Interviewer: What is the starting design, and how does it sit on its target, a universal stress protein?

The target sequence: MDTETDRGYKMYRKIMVPVDLAHTDSLGNALQVAADLSNHYDAPIVYVGITTSLPGPVAHNPEAFTRKLNAFAEEQASRHGITGEARTYISHDPARDLDTTLMKAIKENGVDLVIMASHTPGMAEHLFASNAGYLAQHAPISVFVIRS

The starting minibinder, 93 residues long: MKRYKYKGVDPSKSPNTPKHIMAVINANDDEIEAFLYMLRKKGFSEEFVEIVKKLLLEVENEIIAEFEAEDGKLIVEIEKKGDKIFVEIREVR

Predicted complex (target, then binder):
């Protein structure tokens, strides 16, 4: 007699996409991969943006940055028929703190898959090596990096 | 380390196929299938994807597979470290 309830298995519960709002035109492949996987596994997407507290090329302050990131997430959700939300993280030195900030976002948002784009030839390899160190120790997440 | 060379296997069905993919996944069948699903959606050929599946399932330490295409070479590098698999697919001119 089978008393065990058939539970729906969920391969991925939430997908994170780090977004560089200054270079959204080069994100297309990664955004499409995330949308395809979100639809396939019925997993919502959280779009994560990292900004400083100082005026920058995207926005004058973190509030304005967050409004732009929310608008981006809403457009992606509408375009692809997915559930999307946005989260802004403030970093004083993003080049130094990228790994730490991403790991914080992964934990805080309950993420088990990260899809990211690379805009420069060394950045993805550097992040990949850093994630291998963190992932090997503490987090059972997967990372896909897509370069055009 | 195991090395493979494949001739007559065209990796791509589409000019929009990404030139460079890297992934780190947990070494289990479900995550391997998620990676393969992504490859199919991005326009890699079924024959290529099935070969990559075989390589991902067989890797013990490291595999390097070279696929000769009409316009160049595609390299698949796979490394297994503990319960993680690292995969890189890149085009070589």
């Amino acid at each position: 007699m089978d008393t065990e309830t058939d539970r729906g298995y969920k391969m991925y519960r939430k997908i994170m996409v780090p977004v560089d709002l200054a270079h959204t035109d080069s994100l297309g492949n990664a955004l499409q991969v995330a949308a395809d996987l979100s639809n396939h596994y019925d997993a919502p997407i959280v779009y994560v943006g990292i900004t400083t507290s100082l005026p920058g090329p995207v926005a004058h302050n973190p509030e304005a940055f967050t409004r732009k990131l929310n608008a981006f997430a809403e457009e992606q959700a509408s375009r692809h028929g997915i559930t999307g939300e946005a989260r802004t993280y403030i970093s004083h030195d993003p080049a130094r703190d990228l790994d730490t900030t991403l790991m914080k976002a992964i934990k805080e948002n309950g993420v088990d898959l990260v899809i990211m784009a690379s805009h420069t030839p060394g950045m993805a390899e550097h992040l990949f090596a850093s994630n291998a160190g963190y992932l090997a120790q503490h987090a059972p997440i997967s990372v896909f990096v897509i370069r055009s | 380390m195991k090395r493979y060379k494949y001739k007559g296997v065209d990796p791509s069905k589409s000019p929009n196929t990404p030139k460079h993919i890297m992934a780190v996944i947990n070494a289990n069948d479900d995550e391997i299938e998620a990676f393969l699903y992504m490859l199919r959606k991005k326009g890699f050929s079924e024959e290529f994807v099935e070969i990559v599946k075989k390589l991902l399932l067989e890797v013990e330490n490291e595999i390097i597979a070279e696929f000769e295409a009409e316009d160049g070479k595609l390299i698949v590098e796979i490394e297994k470290k503990g319960d993680k698999i690292f995969v890189e697919i890149r085009e070589v001119r």

Designer: Every structure and effect here is predicted, and none is measured. The binder's second strand pairs with a target strand, its H20, M22 and V24 making backbone hydrogen bonds to target R147, V145 and V143. Alongside, the binder's first helix covers target F144 and lies against the target helix running from N29 to Y41.

Interviewer: The first mutant combines A34G and Y37L in that binder helix. What happens?

Designer: A34 rests against target Y12 and Y41, and Y37 against target L37 and H40. Predicted binding is far weaker, and no reliable bound arrangement emerges. Glycine may loosen the helix while leucine covers less surface than a ring, but their effects cannot be separated.

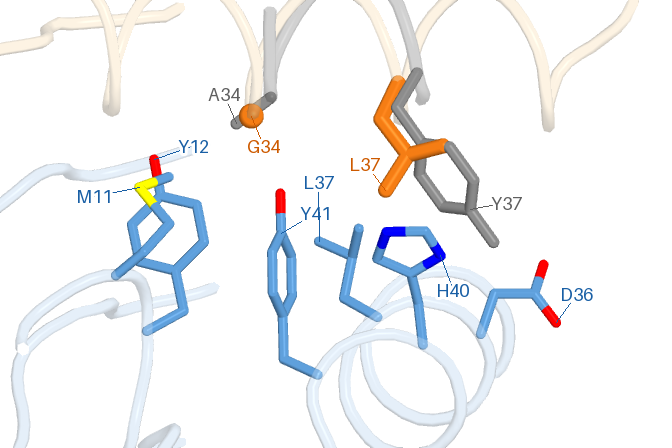
Binder Y37L and A34G near target Y12, L37, H40 and Y41, with old side chains gray, new ones orange and target residues blue. These views use one predicted model apiece and draw its polar contacts as dashes; the text goes by what most predictions agree on, which may be fewer bonds.

Interviewer: What about A23G with K84E?

Designer: A23, on the pairing strand, touches target F144, while K84, on the fifth strand, hydrogen-bonds to the backbone of target I141. The modelled interface deteriorates. The glycine only grazes target V143 and the glutamate target A139, and binder P18 and F86 lose contacts, although M22 gains target L127. Either substitution could be responsible.

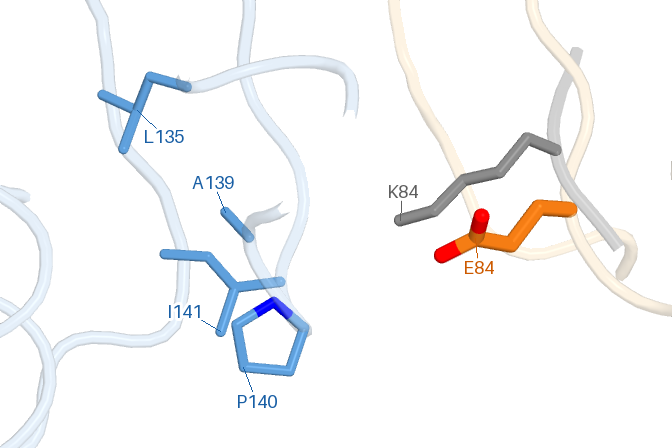
Binder K84E beside target L135, A139, P140 and I141.

Interviewer: And N26S, further along the pairing strand?

Designer: N26 only brushes target P140, I141 and S142. With serine, predicted binding is much weaker. Just a faint contact with target S142 remains, and binder F86 leaves target A132. The shorter side chain may fill this spot poorly, though such small changes hardly explain so large a loss.

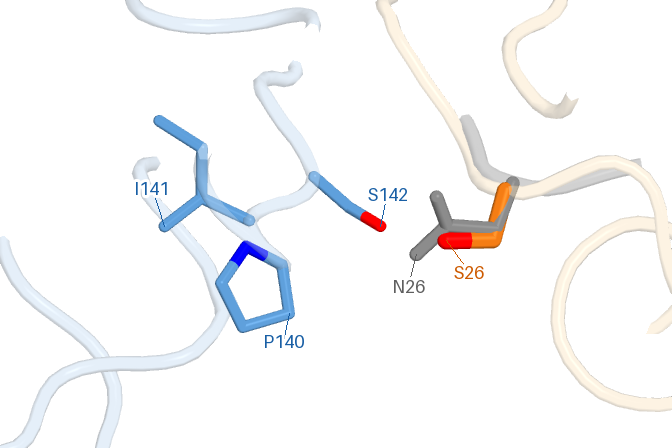
Binder N26S beside target P140, I141 and S142.

Interviewer: How do I21L and K42Y fare together?

Designer: I21, on the strand, lies against target I146; K42, on the helix, hydrogen-bonds to target N29 and touches V33. Predicted binding is about the same. Leucine keeps the I146 contact, and tyrosine bonds to the target backbone at N29, Q32 and V33. Packing lost at binder M22, M38 and F86 may offset those bonds.

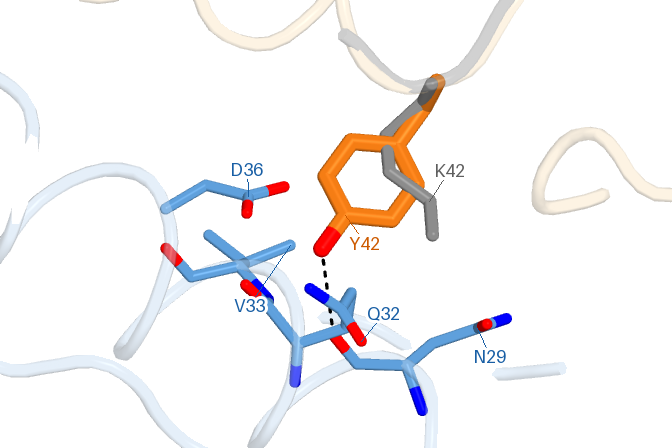
Binder K42Y with target N29, Q32, V33 and D36.

Interviewer: What comes of I25T with A34L?

Designer: I25 sits on target F144, and A34 on target Y12 and Y41. This pair weakens predicted binding. Threonine hydrogen-bonds to target S142, and leucine additionally reaches target L37, L113 and F144, but binder P18, M38 and K84 each lose a contact. The leucine may crowd its neighbours, or threonine may suit the nonpolar patch poorly.

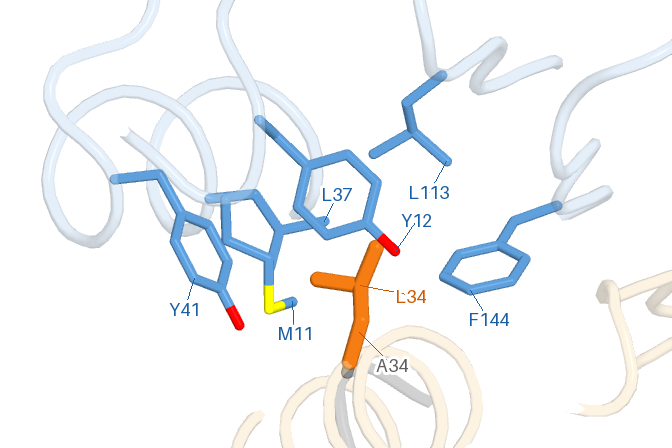
Binder A34L among target Y12, L37, Y41, L113 and F144.

Interviewer: What does N26P do?

Designer: It replaces the asparagine that skims target P140 to S142. The modelled interface improves, and this mutant replaces the start as the working design. Proline settles against target I141 and S142, and binder E31 gains a hydrogen bond and packing with target Y12, although I25 and K84 lose their contacts. The rigid ring probably fits this spot more snugly than asparagine or serine.

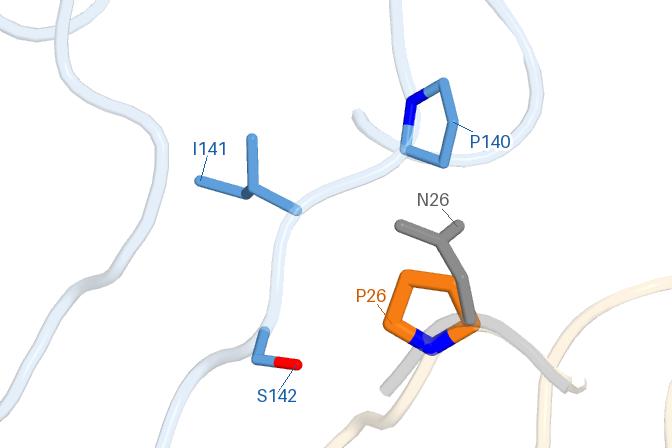
Binder N26P beside target P140, I141 and S142.

Interviewer: With proline in place, how does M22V compare?

Designer: M22 lies across target F128 and V145 and pairs with the V145 backbone. The modelled interface deteriorates sharply. Valine keeps the backbone bond but neither side-chain contact, which suggests it is too short.

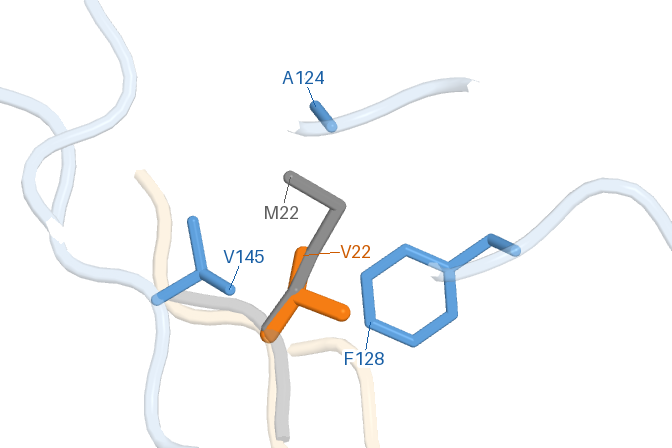
Binder M22V near target A124, F128 and V145.

Interviewer: And next door, A23F?

Designer: The alanine's methyl group meets target F144. Predicted binding becomes far weaker. The binder cannot be placed with confidence, probably because there is no room for another ring beside the paired strands.

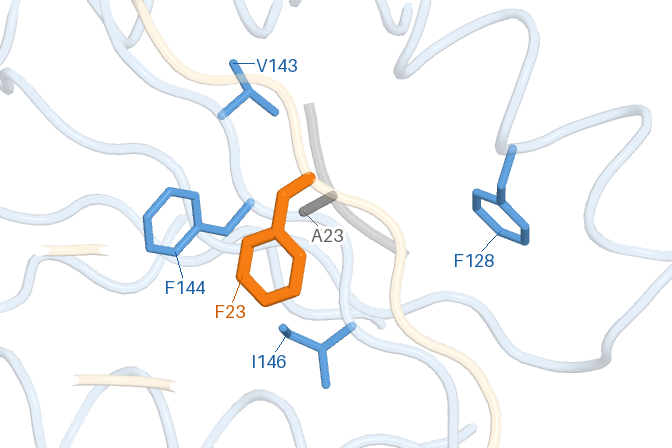
Binder A23F with target F128, V143, F144 and I146.

Interviewer: Back on the helix, what about Y37E?

Designer: The tyrosine covers target L37 and H40. Replacing it makes predicted binding much weaker. Glutamate holds only H40, and although binder K41 also reaches that histidine, E31 and A34 lose packing on target Y12 and Y41 respectively. A charged group is probably a poor cover for the target's leucine.

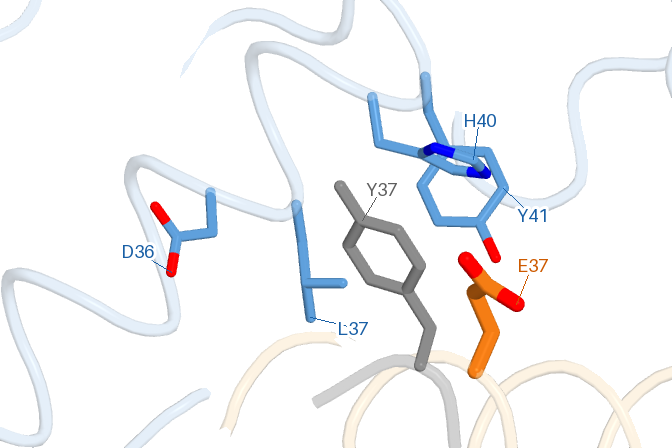
Binder Y37E facing target D36, L37, H40 and Y41.

Interviewer: What does I21L do alone?

Designer: I21 contacts target I146. Predicted binding is essentially unchanged, so isoleucine stays. Leucine only grazes target V145 and I146, suggesting that close packing here contributes little.

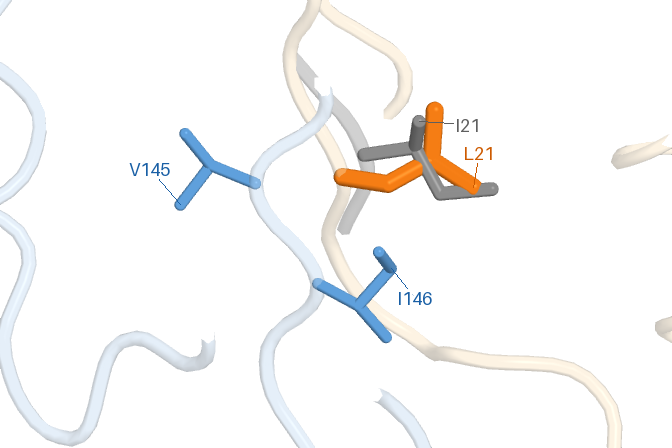
Binder I21L beside target V145 and I146.

Interviewer: And K42Y alone?

Designer: The lysine bonds to target N29 and leans on V33. The modelled interface holds level, and the substitution is not kept. Tyrosine lies against target N29, V33 and I146, while binder I21 loses I146, so one contact may simply replace another.

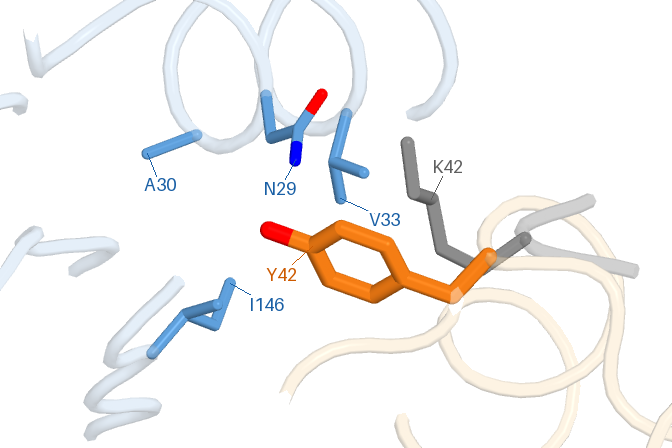
Binder K42Y with target N29, A30, V33 and I146.

Interviewer: How about E31S, early in the helix?

Designer: E31 presses against target M11 and Y12 and hydrogen-bonds to Y12 and S142. Predicted binding is stronger, and E31S joins N26P in the working design. Serine scarcely reaches those residues, so contacts do not explain the gain. Perhaps stripping water from the glutamate costs more than its hydrogen bonds repay.

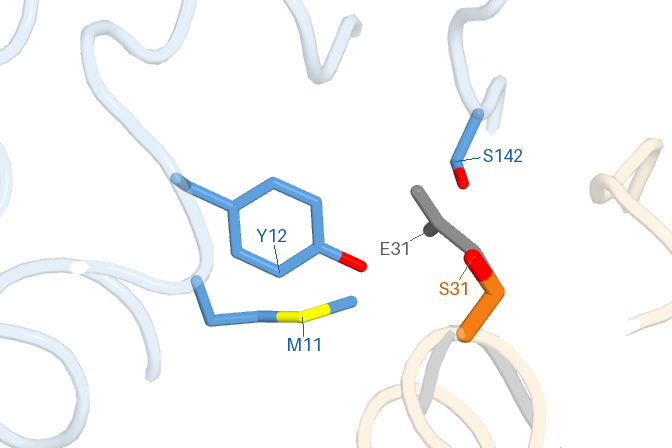
Binder E31S near target M11, Y12 and S142.

Interviewer: What happens with Y37F?

Designer: Y37 still covers target L37 and H40. There is no real change in predicted binding, and tyrosine stays. Phenylalanine keeps both contacts and adds target D36, so the ring seems to matter more than the hydroxyl.

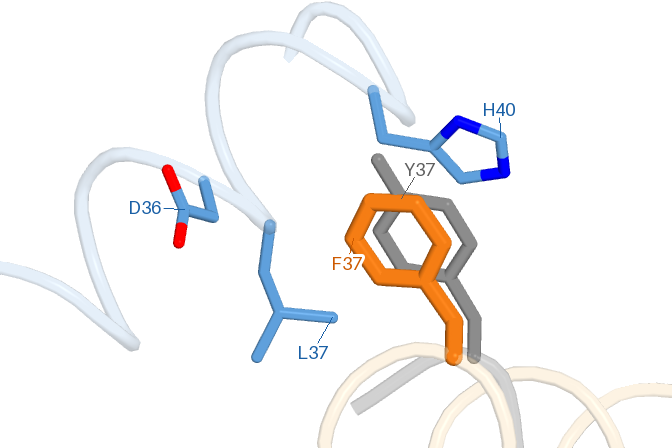
Binder Y37F facing target D36, L37 and H40.

Interviewer: And P18D together with F35I?

Designer: P18, in a loop, touches target I146, and F35, in the helix, touches target F144. The modelled interface comes out about even, so neither is carried forward. Aspartate shifts to target R147, isoleucine keeps F144, and binder K42 loses its bond to target N29. Both positions may be tolerant, unless opposing effects cancel.

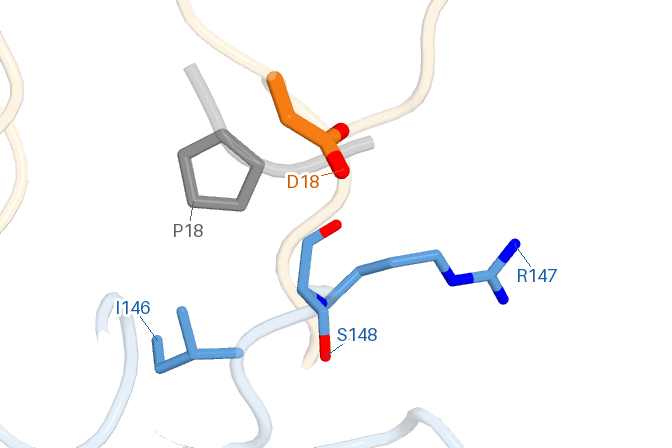
Binder P18D near target I146, R147 and S148.

Interviewer: How does Y37S fare?

Designer: It removes the ring lying over target L37 and H40. Far weaker predicted binding follows, with no dependable placement of the binder. Serine is presumably too small and polar to cover that stretch of helix.

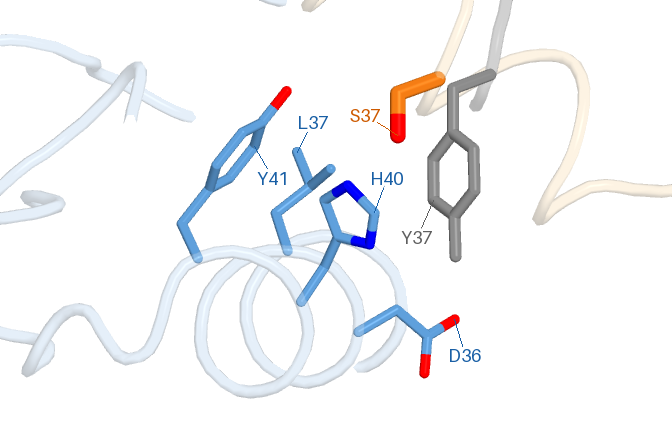
Binder Y37S with target D36, L37, H40 and Y41.

Interviewer: What about M22Q with K42L?

Designer: M22 now touches target V145 and pairs with its backbone, while K42 bonds to target N29 and touches V33. The modelled interface improves, and both substitutions enter the working design. Glutamine keeps the backbone pairing and reaches target R147, adding a hydrogen bond and packing. Leucine nestles against target N29, V33 and I146, and binder P18 also gains N29. Glutamine's reach and leucine's nonpolar fit could each help, but neither appears alone, and tyrosine touches the same residues as leucine without benefit.

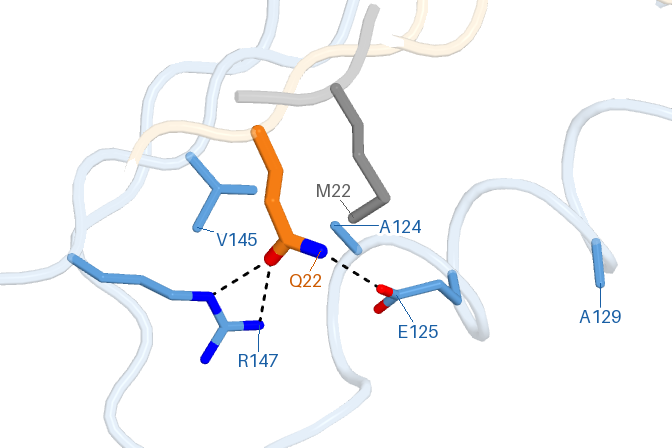
Binder M22Q near target A124, E125, V145 and R147.

Interviewer: Which design ranks highest overall?

Designer: The one carrying M22Q, N26P, E31S and K42L, whose predicted binding is far stronger than the start's.

Its sequence: MKRYKYKGVDPSKSPNTPKHIQAVIPANDDSIEAFLYMLRKLGFSEEFVEIVKKLLLEVENEIIAEFEAEDGKLIVEIEKKGDKIFVEIREVR

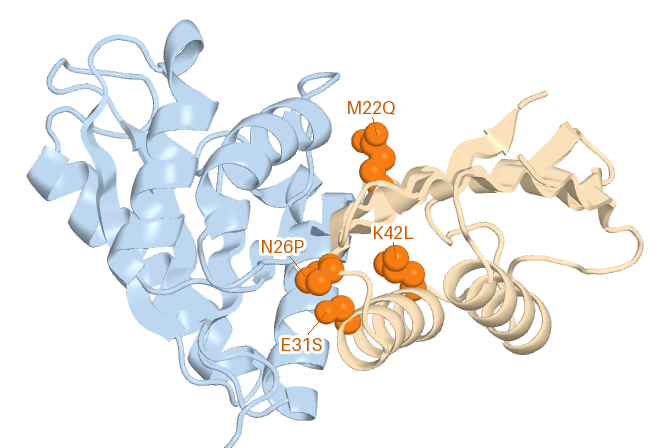
The whole final complex, target pale blue and binder pale orange, with side chains that differ from the start as orange spheres.

Interviewer: So what does this target want from a binder?

Designer: The predictions favor a strand paired along target V143 to R147, with a helix covering target F144, V33, L37 and H40. On the binder strand, they favor a long side chain at 22, methionine or glutamine, along with alanine at 23 and proline at 26. On the binder helix, they favor an aromatic ring at 37 and serine over glutamate at 31. Alanine at 34 and leucine at 42 also look suitable, though that evidence comes only from paired substitutions. Binder positions 18, 21 and 35 appear more forgiving.

The choices to avoid are valine at 22, bulk at 23, serine at 26, and a small polar or acidic residue at 37. Extra contacts alone do not ensure stronger predicted binding; each side chain seems to need the size and polarity that suit the surface it meets.